# Side-chain edits in a minibinder against human group IIF secretory phospholipase A2

Target, human group IIF secretory phospholipase A2: SLLNLKAMVEAVTGRSAILSFVGYGCYCGLGGRGQPKDEVDWCCHAHDCCYQELFDQGCHPYVDHYDHTIENNTEIVCSDLNKTECDKQTCMCDKNMVLCLMNQTYREEYRGFLNVYCQGPTPNCSIYEPPPEEVTCSHQSPAPPAPP

Starting minibinder: GDREAKAFLQFAIDEARAGVRRMRRAVRGEDEAVDFAADFAEDMVEEPDELRGEFTARRLTSLGFEILRYLRLARAFFRRYQRRRRARGLPN

Predicted complex (target, then binder):
């Protein structure tokens, strides 16, 4: 749920999720358009795409709870116990975003950035899909794209 | 300017608080999805309300829009709850 995401973001980054990230750039928060402004904004765009895939599968990532633990401020463990596939995948979307955020520069000029100023082409979520291959059994999640 | 941005944020806060209270009273704990959405919308209100004196006009405006977007999300889950109740023949 969004409460899970809020807790994970705050635990890992040490920043208030609402005051620091809601409304950051073009994609941190609900909705978005245009070219992501920076690395943090790209993390949020990838997360939006991750959630869109969950919606397309019939999951409800905004409201469905998952359980997680955080060890040593950096090791996030998504619980498998008594959880649906939707819950596990939601936790993974959130985990990937906060790991993406960990080493990025936070830019105050993008804090509270109005969507009307978001310009340029909106990157398609397909950029996060792995390329098709014949048969491969040990793939990791696709890496986020390099910023343009 | 600043005066308009502060008024807009205050309007958004007032709308969200009233909406959340109404939804909680109507649901009475019967739907966890509505409760979780309402909890998050309430968090969206409380932190900005406490610190708004330190925000720029642009920031106040952005927060106002975000608060209204999350209130709209909570209302969407509330409408789904009401549809489920009607499908089960229960009163609103």
């Amino acid at each position: 749920s969004l409460l899970n995401l809020k807790a994970m973001v705050e635990a890992v980054t040490g920043r208030s999720a609402i005051l620091s990230f809601v409304g950051y750039g073009c994609y941190c928060g609900l909705g978005g358009r245009g070219q992501p402004k920076d690395e943090v904004d790209w993390c949020c765009h990838a997360h939006d795409c991750c959630y869109q895939e969950l919606f397309d599968q019939g999951c409800h990532p905004y409201v469905d709870h998952y359980d997680h633990t955080i060890e040593n401020n950096t090791e996030i463990v998504c619980s498998d116990l008594n959880k649906t596939e939707c819950d596990k995948q939601t936790c993974m979307c959130d985990k990937n975003m906060v790991l993406c955020l960990m080493n990025q520069t936070y830019r105050e000029e993008y804090r509270g950035f109005l969507n009307v100023y978001c310009q340029g082409p909106t990157p398609n979520c397909s950029i996060y899909e792995p390329p098709p291959e014949e048969v491969t059994c040990s793939h990791q999640s696709p890496a986020p794209p390099a910023p343009p | 300017g600043d005066r308009e941005a502060k008024a807009f944020l205050q309007f958004a806060i007032d709308e969200a608080r009233a909406g959340v209270r109404r939804m909680r009273r109507a649901v009475r704990g019967e739907d966890e999805a509505v409760d979780f959405a309402a909890d998050f919308a309430e968090d969206m209100v409380e932190e900005p309300d406490e610190l708004r004196g330190e925000f720029t006009a642009r920031r106040l405006t952005s927060l106002g829009f975000e608060i209204l977007r999350y209130l709209r999300l909570a209302r969407a889950f509330f409408r789904r709850y009401q549809r489920r109740r009607r499908a089960r023949g229960l009163p609103n």

All structures and outcomes described here were predicted rather than measured, and real binding may differ.

## P48V

Pro48, in the binder's second helix, rested against the target's Ile18 and Leu19. With valine in its place, predicted binding was unchanged. Val48 only grazed those two residues, which suggested that close contact here mattered little. The starting design remained the incumbent, the best design so far and the basis for the next mutant.

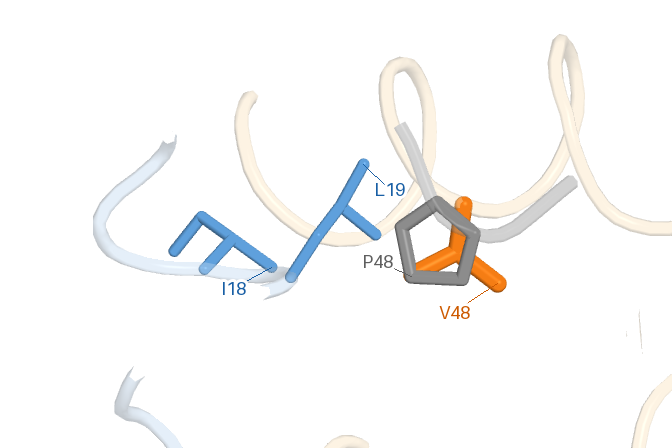
P48V beside target Ile18 and Leu19, with the old side chain in gray, the new one in orange and target residues in blue. The close-ups each come from a single predicted structure, whose polar contacts are dashed; only those that persist from model to model count as bonds in the text.

## F77Y

Phe77, in the binder's third helix, lay against Tyr62 and Val63 in a target loop. Computed binding went up sharply when it became tyrosine. The new ring kept Val63 and met target His60 in place of Tyr62. The hydroxyl probably offered the histidine a polar partner while the ring still covered the valine. This mutant became the incumbent.

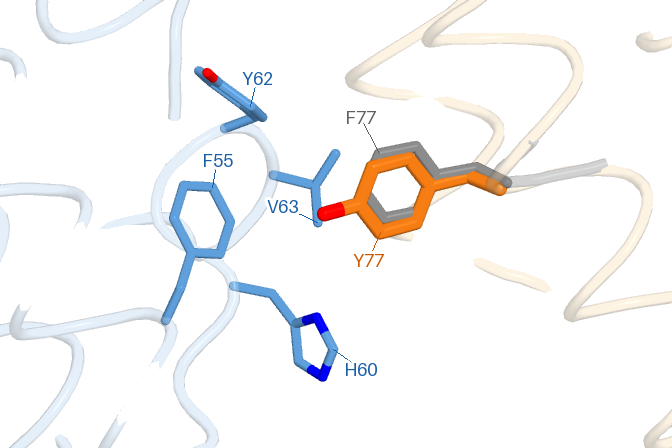
F77Y with target Phe55, His60, Tyr62 and Val63.

## R58F

Arg58, in the binder's third helix, hydrogen-bonded to the backbone of target Glu109 and Arg111 and touched Leu114. The phenylalanine mutant was expected to be a much weaker binder and was set aside. It could not be placed reliably on the target, so its contacts were unknown. A rigid, bulky ring may have fitted poorly against this polar stretch of backbone.

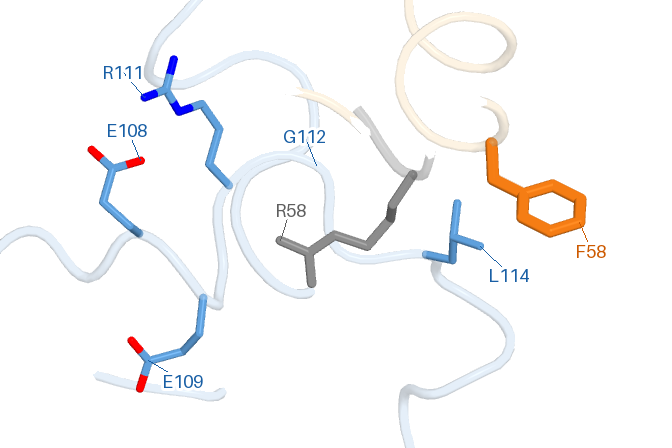
R58F with target Glu109, Arg111, Gly112 and Leu114.

## A37Q/Y70F

Binder Ala37, in the second helix, grazed target Val63, while Tyr70, in the third, contacted target Leu2 and Leu30. With glutamine and phenylalanine in their respective places, predicted binding was greatly reduced, and the incumbent stayed. No trustworthy arrangement of the complex emerged. Crowding by the glutamine or loss of the tyrosine hydroxyl could have been responsible, but the edits were not separated.

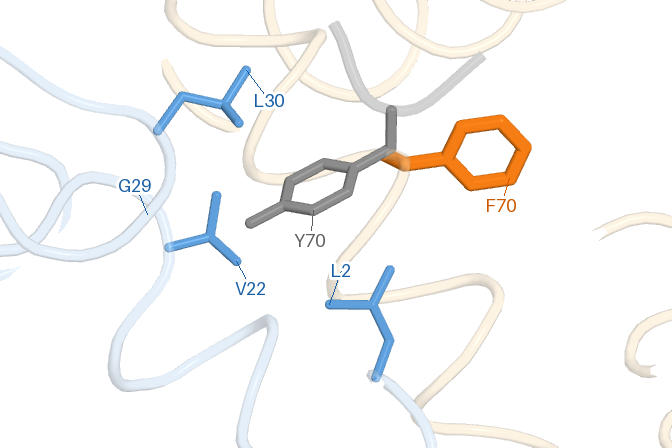
Y70F with target Leu2, Val22, Gly29 and Leu30.

## F40Y

Phe40, in the binder's second helix, sat among target Leu2, Leu3 and Lys6. Changing it to tyrosine sent computed binding steeply down, and the edit was dropped. The mutant's position on the target was uncertain. A plausible cause was the cost of burying a hydroxyl among leucine side chains, which cannot replace its hydrogen bonds to water.

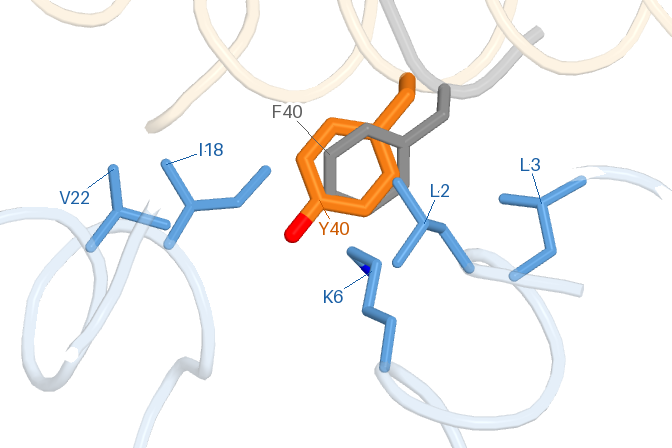
F40Y with target Leu2, Leu3, Lys6, Ile18 and Val22.

## R58H

Histidine replaced binder Arg58, which touched target Leu114 and bonded to the backbone of Glu109 and Arg111. Predicted binding was much reduced, so arginine stayed. The modelled complex was too uncertain to show new contacts. Since histidine is polar, the likelier problem was the short, rigid ring shape it shares with phenylalanine.

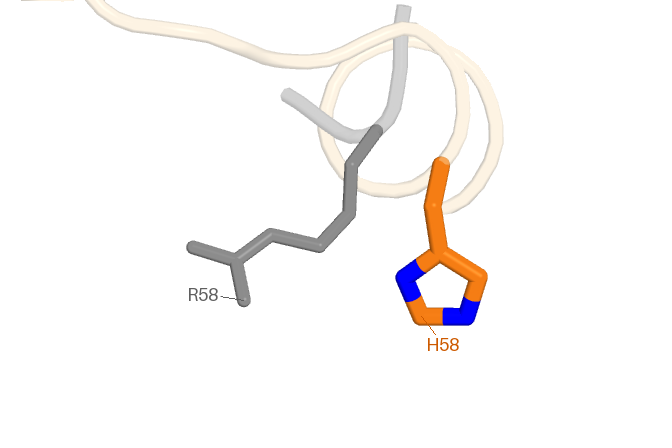
R58H, with the previous binder superimposed on the new pose.

## M44F/R59E

Binder Met44, in the second helix, contacted target Ile18 and Val22. Binder Arg59, in the third, hydrogen-bonded to the backbone of target Leu19 and lay against the like-charged Arg111. When they became phenylalanine and glutamate, computed binding went down, and neither edit was kept.

Phe44 retained the methionine's partners. Glu59 formed a salt bridge with target Arg111, but lost the backbone bond and approached the negative Glu108. Elsewhere some contacts formed, while binder Asp39 left target Leu3 and Pro48 left Ile18. The charge reversal may have traded one repulsion for another, although the larger ring at 44 could equally have been the cause.

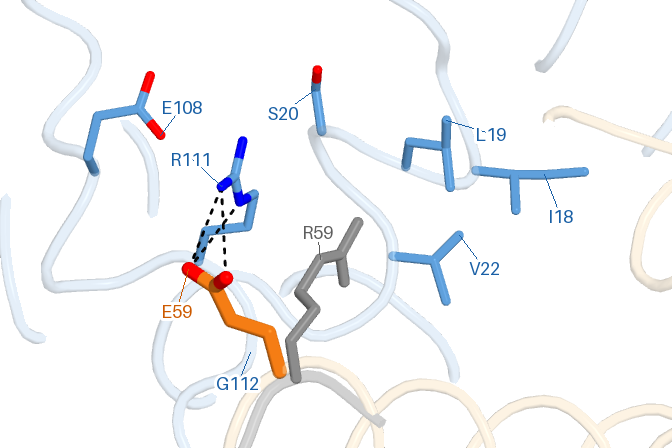
R59E with target Leu19, Glu108, Arg111 and their neighbors.

## F36I/D39E

In the binder's second helix, Phe36 touched target Val63 and His65, and Asp39 touched target Leu3. Isoleucine at 36 with glutamate at 39 was expected to give a far weaker binder, and the incumbent stood. With no dependable placement of the mutant, contacts could not show whether the branched side chain, the longer acid or their combination was responsible.

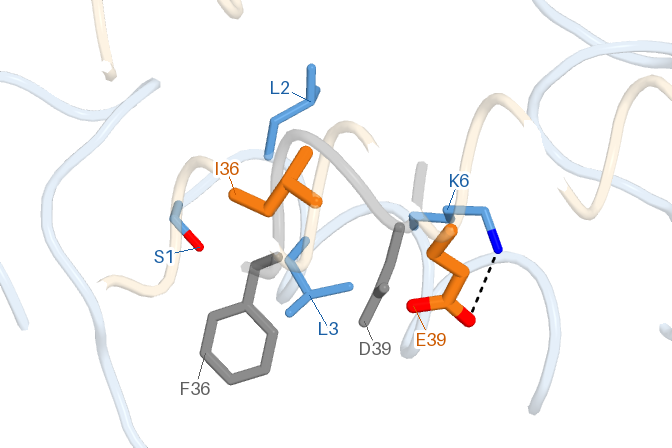
F36I/D39E with target Ser1, Leu2, Leu3 and Lys6, the previous binder superimposed on the new pose.

## R59Q/L63F

Binder Arg59 bonded to the backbone of target Leu19 but sat beside the positive Arg111. One helical turn along, Leu63 scarcely reached target Ile18. With glutamine at 59 and phenylalanine at 63, predicted binding was improved, and both edits joined F77Y in the incumbent.

Gln59 hydrogen-bonded to target Glu108 and still touched Arg111, while Phe63 settled against Leu19. Binder Phe40, Leu51 and Phe55 gained contacts with target Ile18, Leu19 and Arg111, respectively. A neutral amide plausibly suited a site flanked by opposite charges, and the ring may have buried more nonpolar surface, but neither edit was tested alone.

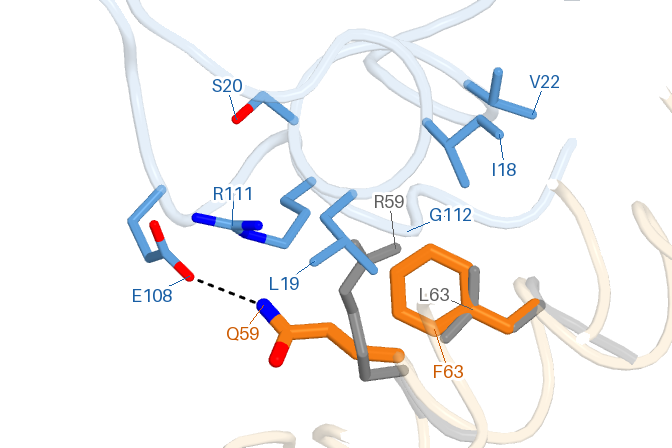
R59Q/L63F with target Ile18, Leu19, Glu108, Arg111 and their neighbors.

## L51A

Leu51, in the binder's second helix, now leaned on target Leu19. Trimming it to alanine made computed binding go up, and the edit was carried forward. Ala51 hardly reached Leu19, so the contacts did not explain the gain. One possibility was relief of crowding around that leucine, which binder Phe55 and Phe63 also touched.

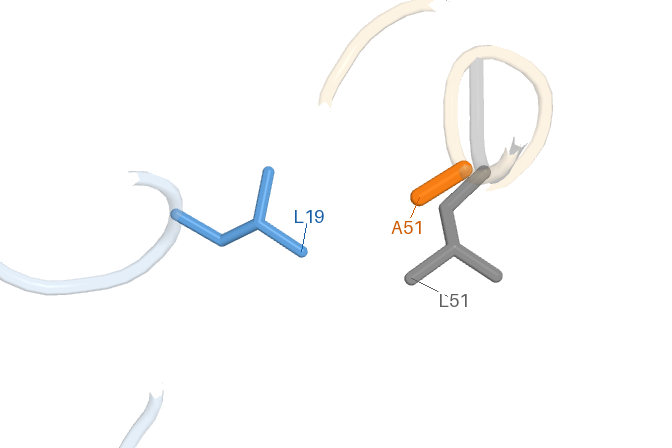
L51A beside target Leu19.

## Y70A/Y77I

Binder Tyr70 spanned target Leu2, Val22 and Leu30. Binder Tyr77 touched target Val63 and His60, and in this incumbent also hydrogen-bonded to the histidine. Substituting alanine at 70 and isoleucine at 77 reduced predicted binding, so both tyrosines stayed.

Ala70 only brushed Leu30, and Ile77 kept Val63 alone. Binder Phe40 also lost target Lys6 and Ile18, while binder Glu66 and Arg69 made new hydrogen bonds. These apparently could not make up for the lost aromatic surface and the bond to His60, though each edit's share was unknown.

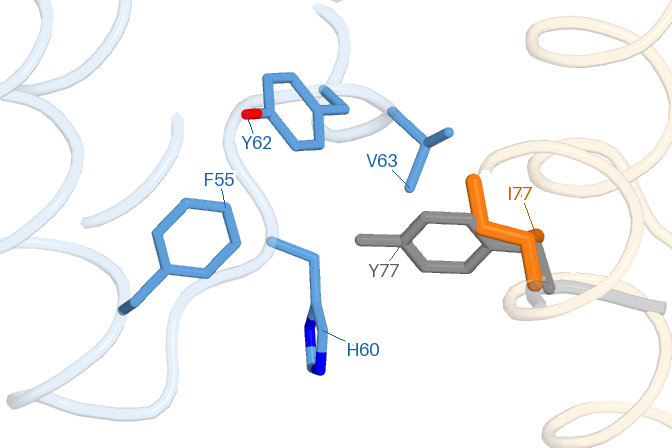
Y77I with target Phe55, His60, Tyr62 and Val63.

## D43W/R58Q

Asp43, in the binder's second helix, formed a salt bridge with target Lys6. Binder Arg58 touched target Leu114 and by now bonded to the backbone of Glu109, Arg111 and Gly112. The mutant with tryptophan at 43 and glutamine at 58 was expected to be a weaker binder and was not retained.

Trp43 met target Leu3 instead of Lys6, and binder Phe36 lost its contacts with Leu3, Val63 and His65. Gln58 kept Leu114 but bonded only to Gly112. The missing salt bridge and the disturbance at Phe36 offered a likely explanation, without excluding a cost at 58.

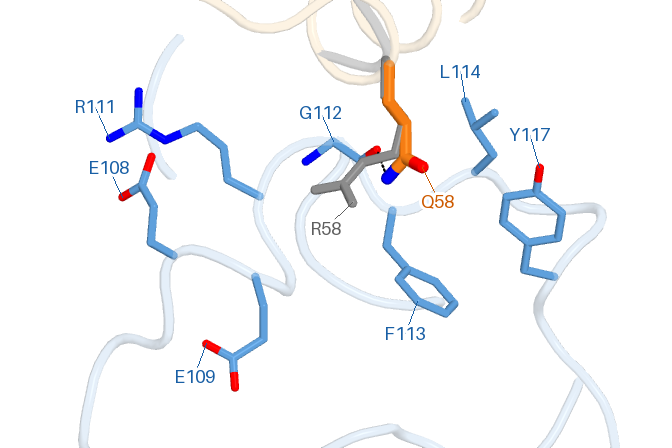
R58Q with target Glu109, Arg111, Gly112, Leu114 and their neighbors.

## D43F/E47Y

Binder Asp43 and Glu47, a turn apart, both formed salt bridges with target Lys6. Glu47 also hydrogen-bonded to target Ser16, touched Ile18 and Leu19, and lay near the like-charged Glu10. When the acids became phenylalanine and tyrosine, computed binding went far down, leaving the incumbent in place.

Both rings touched Lys6, and Tyr47 hydrogen-bonded to it, but the salt bridges and the bond to Ser16 were gone. Binder Phe40 also lost target Leu3 and Lys6. Pairing the lysine's charge seemed to matter more than removing the repulsion from Glu10.

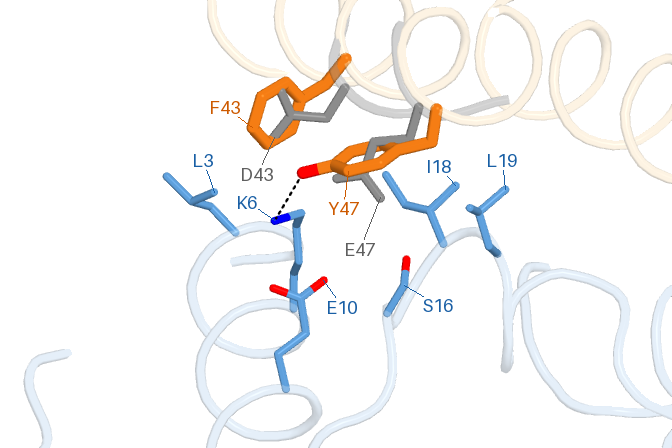
D43F/E47Y with target Leu3, Lys6, Glu10, Ser16, Ile18 and Leu19.

## R58N

Asparagine replaced binder Arg58, which contacted target Leu114 and the backbone of Glu109, Arg111 and Gly112. Predicted binding was essentially unchanged, and the incumbent kept its arginine.

Asn58 merely skimmed Gly112 and Leu114. Its neighbors may have compensated, as binder Gln59 bonded to the backbone of target Arg111 and Thr61 reached Leu114. The arginine's hydrogen bonds thus appeared dispensable in this background, which pointed to ring shape as the earlier difficulty with phenylalanine and histidine.

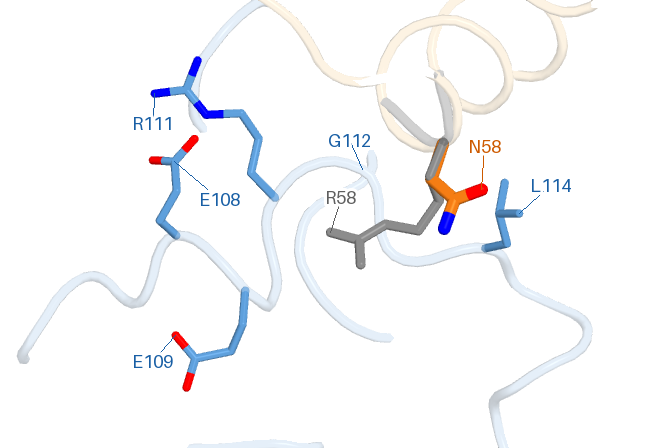
R58N with target Glu109, Arg111, Gly112 and Leu114.

## F36I/M44L

Binder Phe36 lay against target Leu3, Val63 and His65, and Met44 against target Ile18 and Val22. With isoleucine at 36 and leucine at 44, computed binding held about level, and neither edit was adopted.

Ile36 kept Leu3 and Val63 and exchanged His65 for target Ser1, while Leu44 preserved the methionine's contacts. Both sites seemed able to accept another nonpolar side chain. The earlier fall with F36I/D39E may therefore have come from D39E or from that pairing, although the incumbent had changed in between.

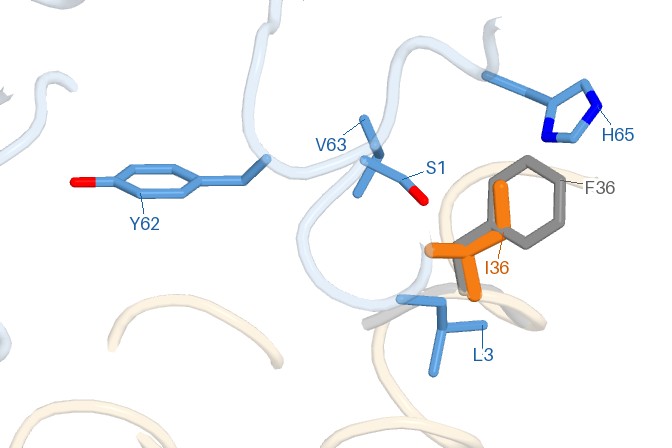
F36I with target Ser1, Leu3, Tyr62, Val63 and His65.

## M44L

Binder Met44, in contact with target Ile18 and Val22, was changed to leucine on its own. The mutant was expected to bind about as well as the incumbent, which was retained. Leu44 touched the same residues, probably because it offered similar nonpolar bulk. Shifts elsewhere apparently balanced out: binder Gln59 and Glu66 gained bonds to the target backbone, while Phe36 lost target Leu3 and Val63, and Tyr70 lost Val22.

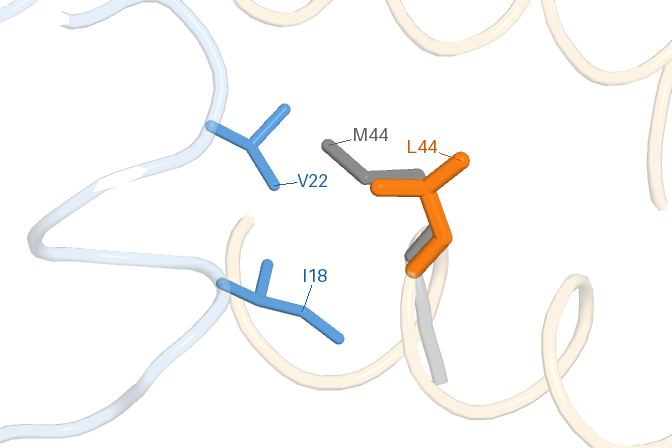
M44L with target Ile18 and Val22.

## The final design: L51A/R59Q/L63F/F77Y

The best design overall was the incumbent established by L51A, and its predicted binding was greatly improved over the start. Its interface was modelled with confidence and was formed mainly by the binder's second and third helices.

Final sequence: GDREAKAFLQFAIDEARAGVRRMRRAVRGEDEAVDFAADFAEDMVEEPDEARGEFTARQLTSFGFEILRYLRLARAYFRRYQRRRRARGLPN

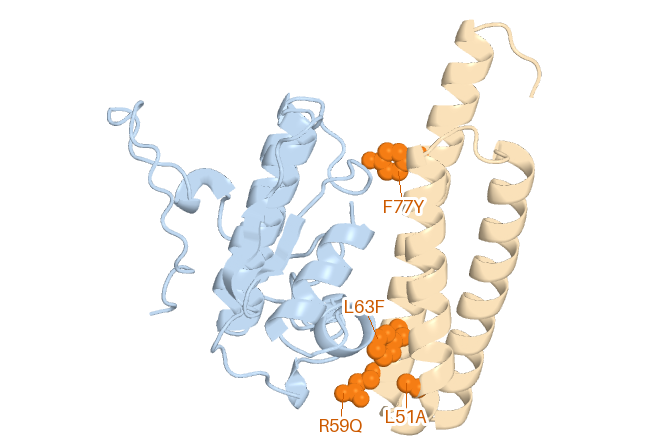
The whole final complex, with the target in pale blue, the binder in pale orange and side chains that differ from the start as orange spheres.

## What the target wanted from a binder

Along the binder's second helix, the predictions favored nonpolar contact with target Leu2, Leu3, Ile18 and Val22, together with acids at 43 and 47 to pair with target Lys6. Position 40 did much better with phenylalanine than with tyrosine. Leucine was tolerated at 44, valine at 48, and isoleucine at 36 when paired with M44L. At 51, alanine was preferred to leucine.

Along the third helix, they favored tyrosine at 77 beside target His60 and Val63, the clearest gain from a single edit. They also favored neutral Gln59 between target Glu108 and Arg111 in combination with Phe63 against target Leu19. Binder Tyr70 appeared worth keeping over target Leu2, Val22 and Leu30, although it was only changed in double mutants. Position 58 accepted arginine or asparagine.

The predictions argued against a ring at 58, a hydroxyl on the ring at 40, aromatic replacements for the acids facing target Lys6, and removal of the tyrosines at 70 and 77 together. A37Q/Y70F, M44F/R59E and F36I/D39E were disfavored as pairs, with no single edit shown to be the cause.